Designing a minibinder against an Azospirillum GtrA-like protein

The target was a GtrA-like domain-containing protein from Azospirillum, and the starting binder was an 83-residue helical miniprotein. All structures and effects on binding described here came from computer prediction, with nothing measured in a laboratory.

Target sequence: MSQSRLMSAVEAAANTASGFVLSWLAGMVIYPLIGWPVSAAQNTVVVTAFTIISLLRSFVWRRIFNHIHQKGS

Starting design: DLRETIRAIRINRRITRIIRSFVEEFIEENEDDPEMEEDVEDAKQLVVQLDALDFVHEMMEDVLVRLLAIEEAFGGAAGPNNN

This is the structural model for those sequences.
């Protein structure tokens, strides 16, 4: 049954793509509203950095929990 | 500026691919180790997420490159021809 692995891959891809798009759109709207005019280049760099940090944080945290959970058993 | 945004996208894609390369090396080193099975699966999911990020950057780059070409074509029509 490779459908559940495909669904996990689709979920991961959709989550990352939608998270990036939503964060990018939020940056283009929010920064001008609070008086910080941000270029598309600047917004792209910032949102990409946060996206990458979020992905790495989630991976590292899952690694830590797996070790703690295995050890506790 | 379109040129600056395209440059930023290309830099982000390079960074993403470098990170992807490190994660792929981890997978290759540990894929045969049954004790690392969950770690390898998590790393494979991270690769999928990095590929999704690169895909969005690729789409943004394609759109902006086309817009830059349009901008340069109109500038060329209004100004002297460049060789």
């Amino acid at each position: 049954m490779s459908q559940s692995r495909l669904m996990s891959a689709v979920e991961a891809a959709a989550n990352t793509a939608s998270g990036f798009v939503l964060s990018w759109l939020a940056g283009m709207v929010i920064y001008p509203l609070i008086g910080w005019p941000v270029s598309a280049a600047q917004n792209t760099v910032v949102v990409t950095a946060f996206t990458i940090i979020s992905l790495l944080r989630s991976f590292v945290w899952r690694r830590i929990f797996n070790h703690i959970h295995q050890k506790g058993s | 500026d379109l040129r600056e945004t395209i440059r930023a996208i290309r830099i982000n894609r390079r960074i993403t691919r470098i990170i992807r390369s490190f994660v792929e090396e981890f997978i290759e080193e540990n894929e045969d180790d049954p004790e690392m099975e969950e770690d390898v699966e998590d790393a494979k999911q991270l690769v999928v997420q990095l590929d999704a990020l690169d895909f969005v950057h690729e789409m943004m780059e394609d759109v902006l490159v086309r817009l830059l070409a349009i901008e340069e074509a109109f500038g060329g029509a209004a100004g002297p021809n460049n060789n």

The binder lay against a helical face of the target. Its second helix supplied most of the contacts, running from a salt bridge between Asp39 and target Arg63, past Leu46 on target Leu55 and Phe59, to Leu53, His57 and Met60 around target Phe20. Its first helix reached target Ala40, Ala41, Thr48 and Ile52. Each design below mutated the template, meaning the best binder so far, and was compared with it.

Design 1. Serine in place of both Ile19 and Asp42 was predicted to destabilize the complex greatly. Ile19 had rested on target Ile52, while Asp42 had touched target Phe59 and formed a salt bridge with target Arg62. Serine offers neither a nonpolar surface of that size nor a charge, but the variant could not be placed reliably and neither loss could be singled out.

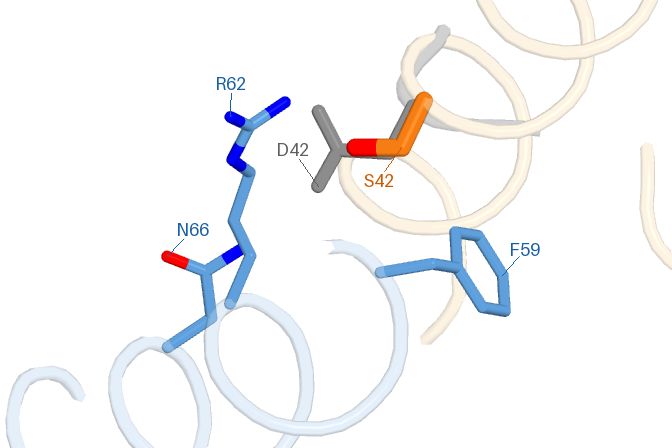
Serine in place of Asp42, overlaid on the earlier design's pose near target Phe59, Arg62 and Asn66, with the old side chain gray, the new one orange and target residues blue. The close-ups each come from a single predicted structure, whose polar contacts are dashed; the text follows the consensus of the predictions, so the two can differ.

Design 2. With isoleucine in place of Thr5 and asparagine in place of Gln45, the complex was predicted to be less stable. Isoleucine lacks the hydroxyl of Thr5, which had hydrogen-bonded to the backbone of target Ala41, and asparagine has less reach than Gln45, which had touched target Ala12. The binding mode became uncertain, so either could have mattered.

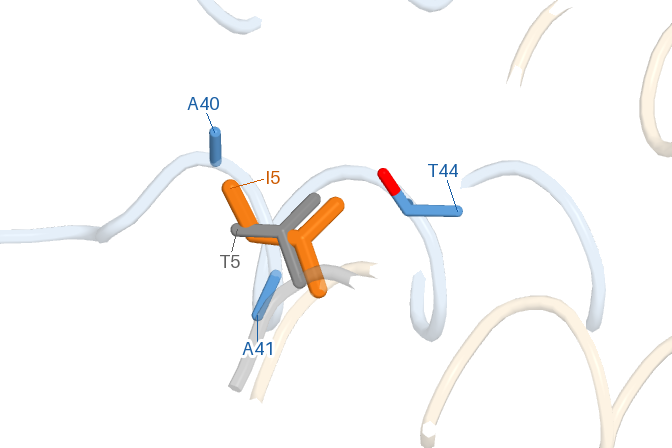
Isoleucine in place of Thr5, near target Ala40, Ala41 and Thr44.

Design 3. Proline in place of Met36 and alanine in place of Glu38 left predicted stability essentially unchanged. Met36, in a loop, had only grazed target Arg63, and proline made no lasting contact. Glu38 had brushed target Asn66 and Gln70, and alanine still brushed Asn66. There was apparently little to lose, and the template was retained.

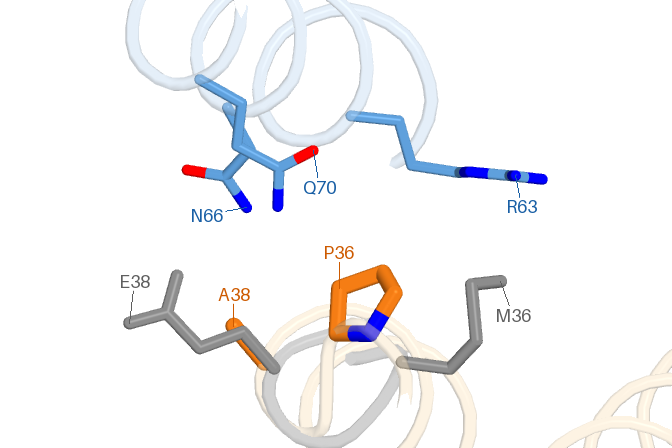
Alanine in place of Glu38 and proline in place of Met36, with target Arg63, Asn66 and Gln70.

Design 4. Glutamine in place of Val48, together with glutamate in place of Met60, was predicted to destabilize the complex severely. Val48 had faced target Ala9 and Ala13, and Met60 had leaned on target Phe20. No dependable pose emerged, plausibly because polar groups are costly to bury against such nonpolar surfaces.

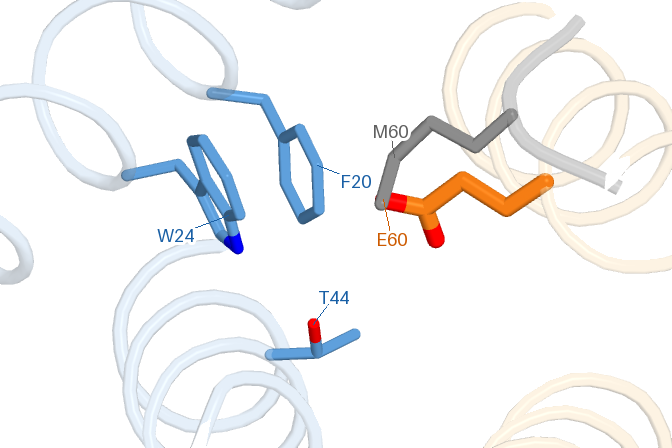
Glutamate in place of Met60, near target Phe20, Trp24 and Thr44.

Design 5. Leucine in place of Ala43 and tryptophan in place of Leu53 brought a large predicted destabilization. Ala43 had sat against target Phe59, and Leu53 among target Phe20, Thr51 and Ile52. Both mutations added bulk where the chains already met, so crowding may explain why no convincing arrangement was found.

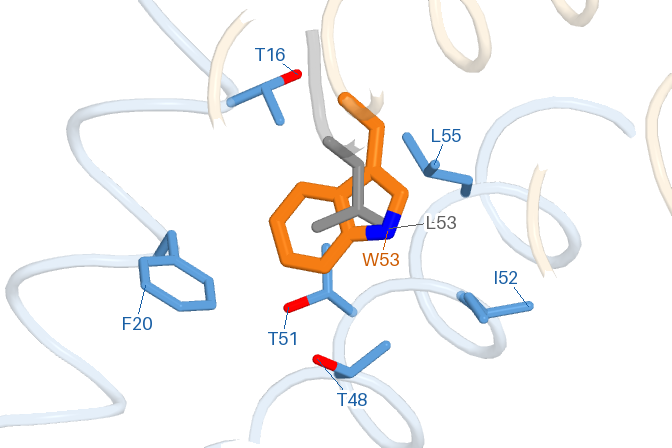
Tryptophan in place of Leu53, among target Thr16, Phe20, Thr48, Thr51, Ile52 and Leu55.

Design 6. Tyrosine in place of His57 was predicted to destabilize the complex sharply. Histidine had nestled against target Phe20 and Thr48 and hydrogen-bonded to that threonine. Tyrosine is longer and carries its polar group farther out, so it probably could not do both. The pose was no longer well defined.

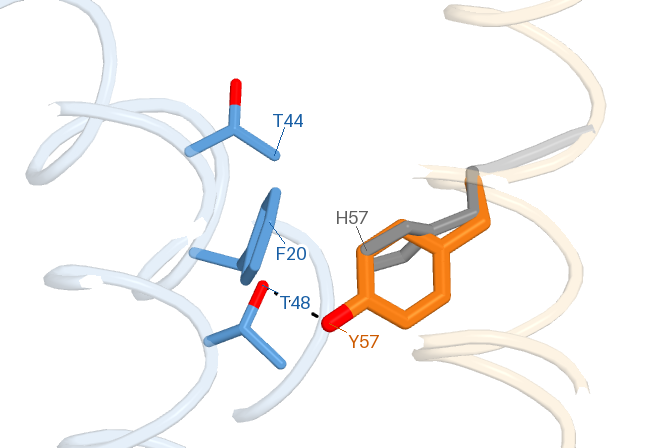
Tyrosine in place of His57, near target Phe20, Thr44 and Thr48.

Design 7. Phenylalanine in place of Leu50 was predicted to stabilize the complex. Leucine had scarcely reached target Leu55, whereas the ring lay against target Ile52, Leu55 and Leu56. Covering this hydrophobic patch apparently outweighed the loss of contact between binder Leu53 and target Ile52. This design became the template.

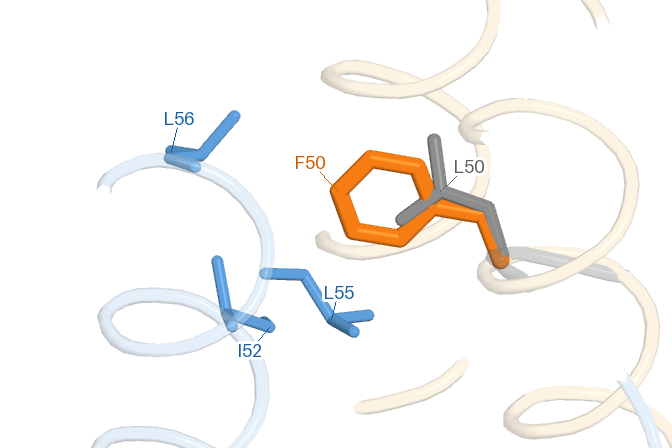
Phenylalanine in place of Leu50, beside target Ile52, Leu55 and Leu56.

Design 8. Methionine in place of Ala8 and alanine in place of Leu53 were predicted to leave the complex far less stable, with no trustworthy pose. Methionine may have crowded target Ala41, which Ala8 had touched, while alanine may have left a hollow beside target Phe20 and Thr51. Both larger and smaller residues at binder position 53 had now fared badly, though each came with a second mutation.

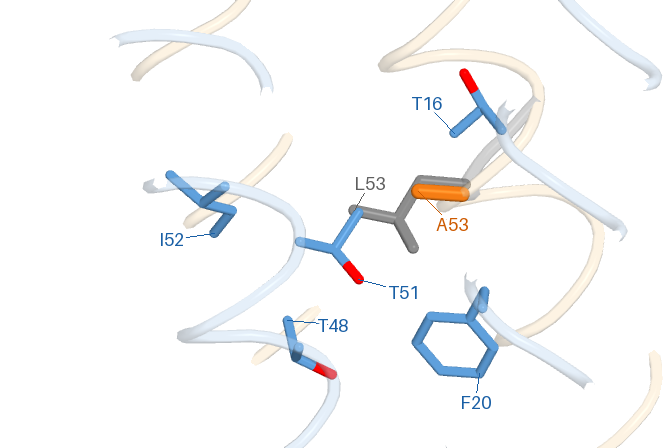
Alanine in place of Leu53, among target Thr16, Phe20, Thr48, Thr51 and Ile52.

Design 9. Proline in place of Asn12 and tyrosine in place of Phe26 had no clear effect on predicted stability. Proline still touched target Thr48 but lost the template's hydrogen bonds to it and to the backbone of target Thr44. Tyrosine hydrogen-bonded to target Arg63, which phenylalanine had simply rested against. The changes may have cancelled or each mattered little, and neither was kept.

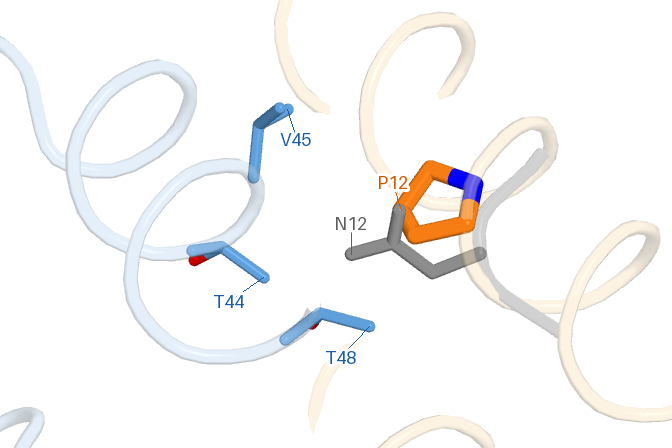
Proline in place of Asn12, near target Thr44, Val45 and Thr48.

Design 10. Methionine in place of Gln45 was predicted neither to stabilize nor to destabilize the complex appreciably. It extended glutamine's contact with target Ala12 to target Ser8 and Ala9, and binder Val56 reached target Val21. Broader contact did not translate into a gain, and Gln45 stayed.

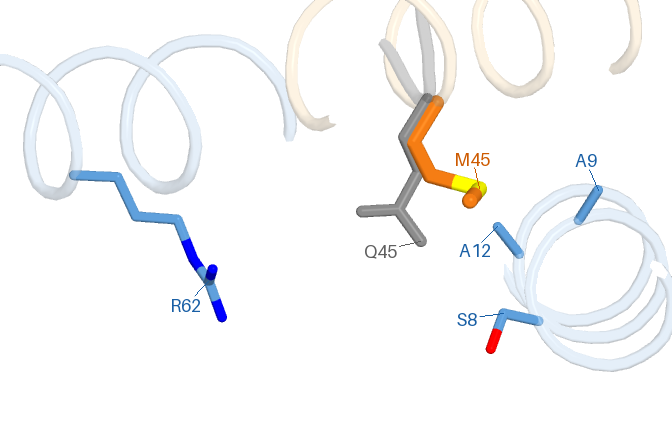
Methionine in place of Gln45, with target Ser8, Ala9, Ala12 and Arg62.

Design 11. Serine in place of Asn12, paired with leucine in place of Val63, was predicted to stabilize the complex. Serine kept touching target Thr48 without asparagine's hydrogen bonds, and binder position 63 had no persistent target contact before or after. Elsewhere, Ile19 gained contact with target Leu56 and Gln45 hydrogen-bonded to target Ser8, suggesting that the binder had settled a little differently. Both mutations entered the template, their separate effects unknown.

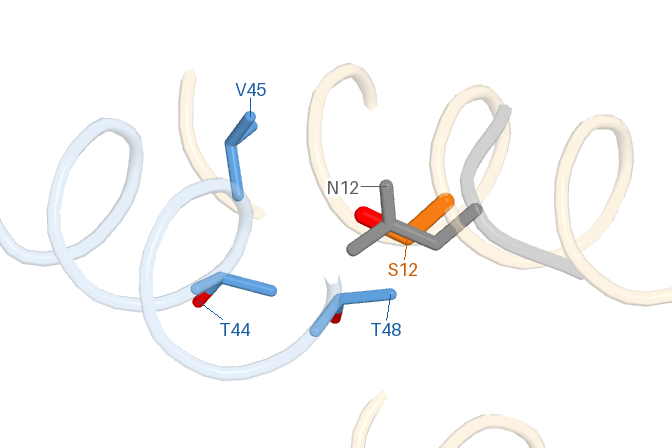
Serine in place of Asn12, near target Thr44, Val45 and Thr48.

Design 12. Leucine in place of Glu38 and asparagine in place of Asp42 made the predicted complex more stable. Leucine settled against target Asn66, which glutamate had only skimmed. Asparagine lay against target Phe59 and Arg62, giving up aspartate's salt bridges to target Arg62 and Arg63. Salt bridges can contribute little once the cost of shedding water is paid, so closer packing may have compensated. The pair was carried forward.

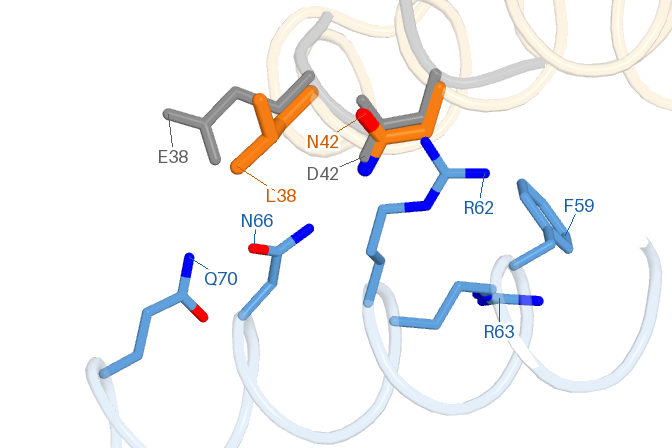
Asparagine in place of Asp42 and leucine in place of Glu38, with target Phe59, Arg62, Arg63, Asn66 and Gln70.

Design 13. Arginine in place of Asn42 and glutamine in place of Met60 were predicted to destabilize the complex strongly. Arginine kept the contacts with target Phe59 and Arg62 but brought positive charge beside the latter. Glutamine only brushed target Phe20 and Trp24, where methionine had fitted closely. Repulsion, lost hydrophobic contact or both could have been responsible.

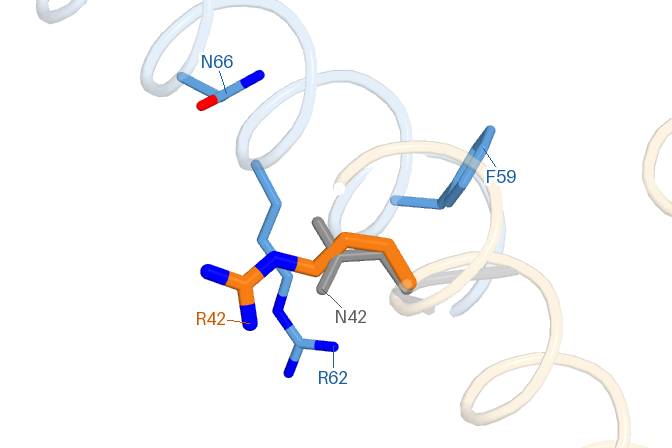
Arginine in place of Asn42, near target Phe59, Arg62 and Asn66.

Design 14. Arginine in place of Thr5 was predicted to destabilize the complex. It touched target Ala40 and Ala41 just as threonine had, and binder Asp39 gained contact with target His67. These contacts did not explain the decline.

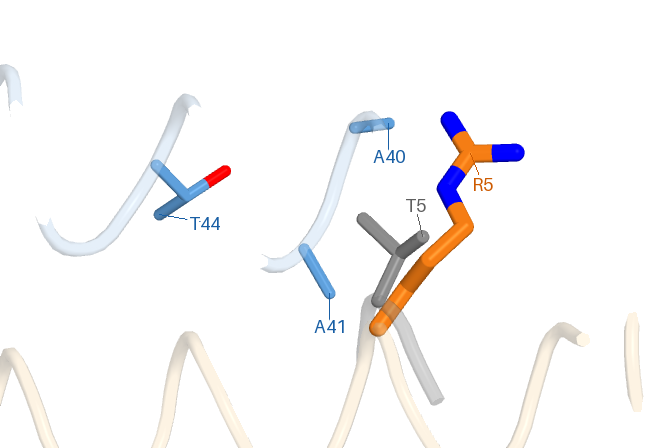
Arginine in place of Thr5, near target Ala40, Ala41 and Thr44.

Design 15. Serine in place of Leu46 and phenylalanine in place of His57 caused a steep drop in predicted stability, leaving the binder's position unresolved. Serine is too small to cover target Leu55 and Phe59 as leucine had, and phenylalanine cannot form histidine's hydrogen bond to target Thr48. Either loss could have contributed.

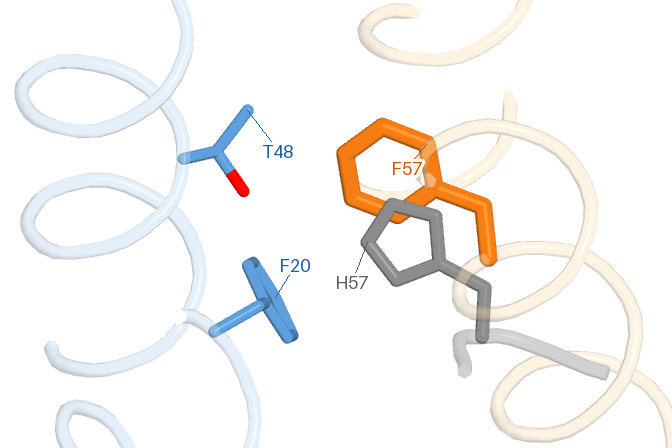
Phenylalanine in place of His57, beside target Phe20 and Thr48.

Design 16. Methionine in place of Gln45, this time with leucine in place of His57, was predicted to destabilize the complex. Leucine kept contact with target Phe20 but lost target Thr48. Methionine again spread over target Ser8, Ala9 and Ala12. Its earlier neutrality pointed toward the histidine as the costlier loss, although in this template it also removed hydrogen bonds to target Ser8.

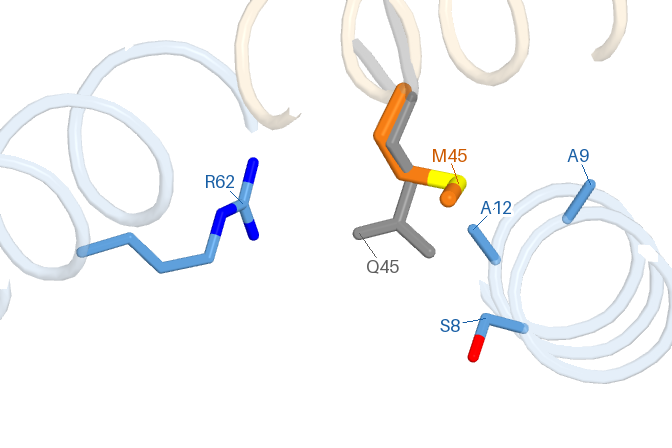
Methionine in place of Gln45, with target Ser8, Ala9, Ala12 and Arg62.

Design 12 was the best overall, combining Ser12, Leu38, Asn42, Phe50 and Leu63. Its interface was modelled with confidence, and its complex was predicted to be far more stable than the starting one.

Final design: DLRETIRAIRISRRITRIIRSFVEEFIEENEDDPEMELDVENAKQLVVQFDALDFVHEMMEDLLVRLLAIEEAFGGAAGPNNN

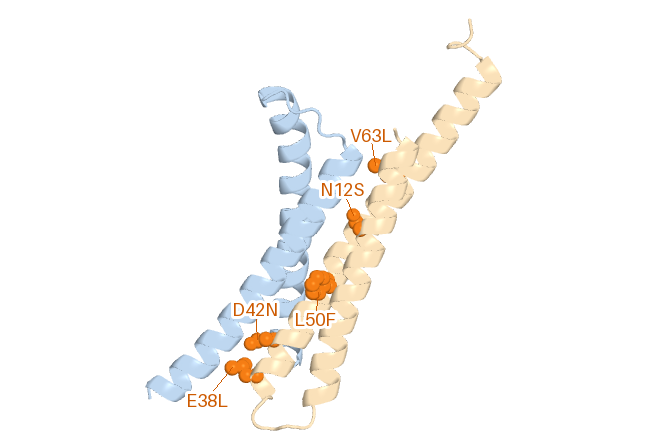
The whole final complex, with the target pale blue, the binder pale orange and side chains that differ from the start as orange spheres.

For this target, the predictions favor a mostly nonpolar interface carried by the binder's second helix. They support phenylalanine at binder position 50 over target Ile52, Leu55 and Leu56, and histidine at 57, touching target Phe20 while hydrogen-bonding to target Thr48. Less directly, paired mutations support keeping Ile19, Leu46, Val48, Leu53 and Met60 hydrophobic, and Ala8 and Ala43 small. Toward the edges, they favor Thr5, Ser12 together with Leu63, and Leu38 together with a neutral Asn42. They argue against isoleucine or arginine at binder position 5, arginine at 42, polar residues at 60, resizing Leu53 and replacing His57, although only the arginine at 5 and the tyrosine at 57 were tried alone.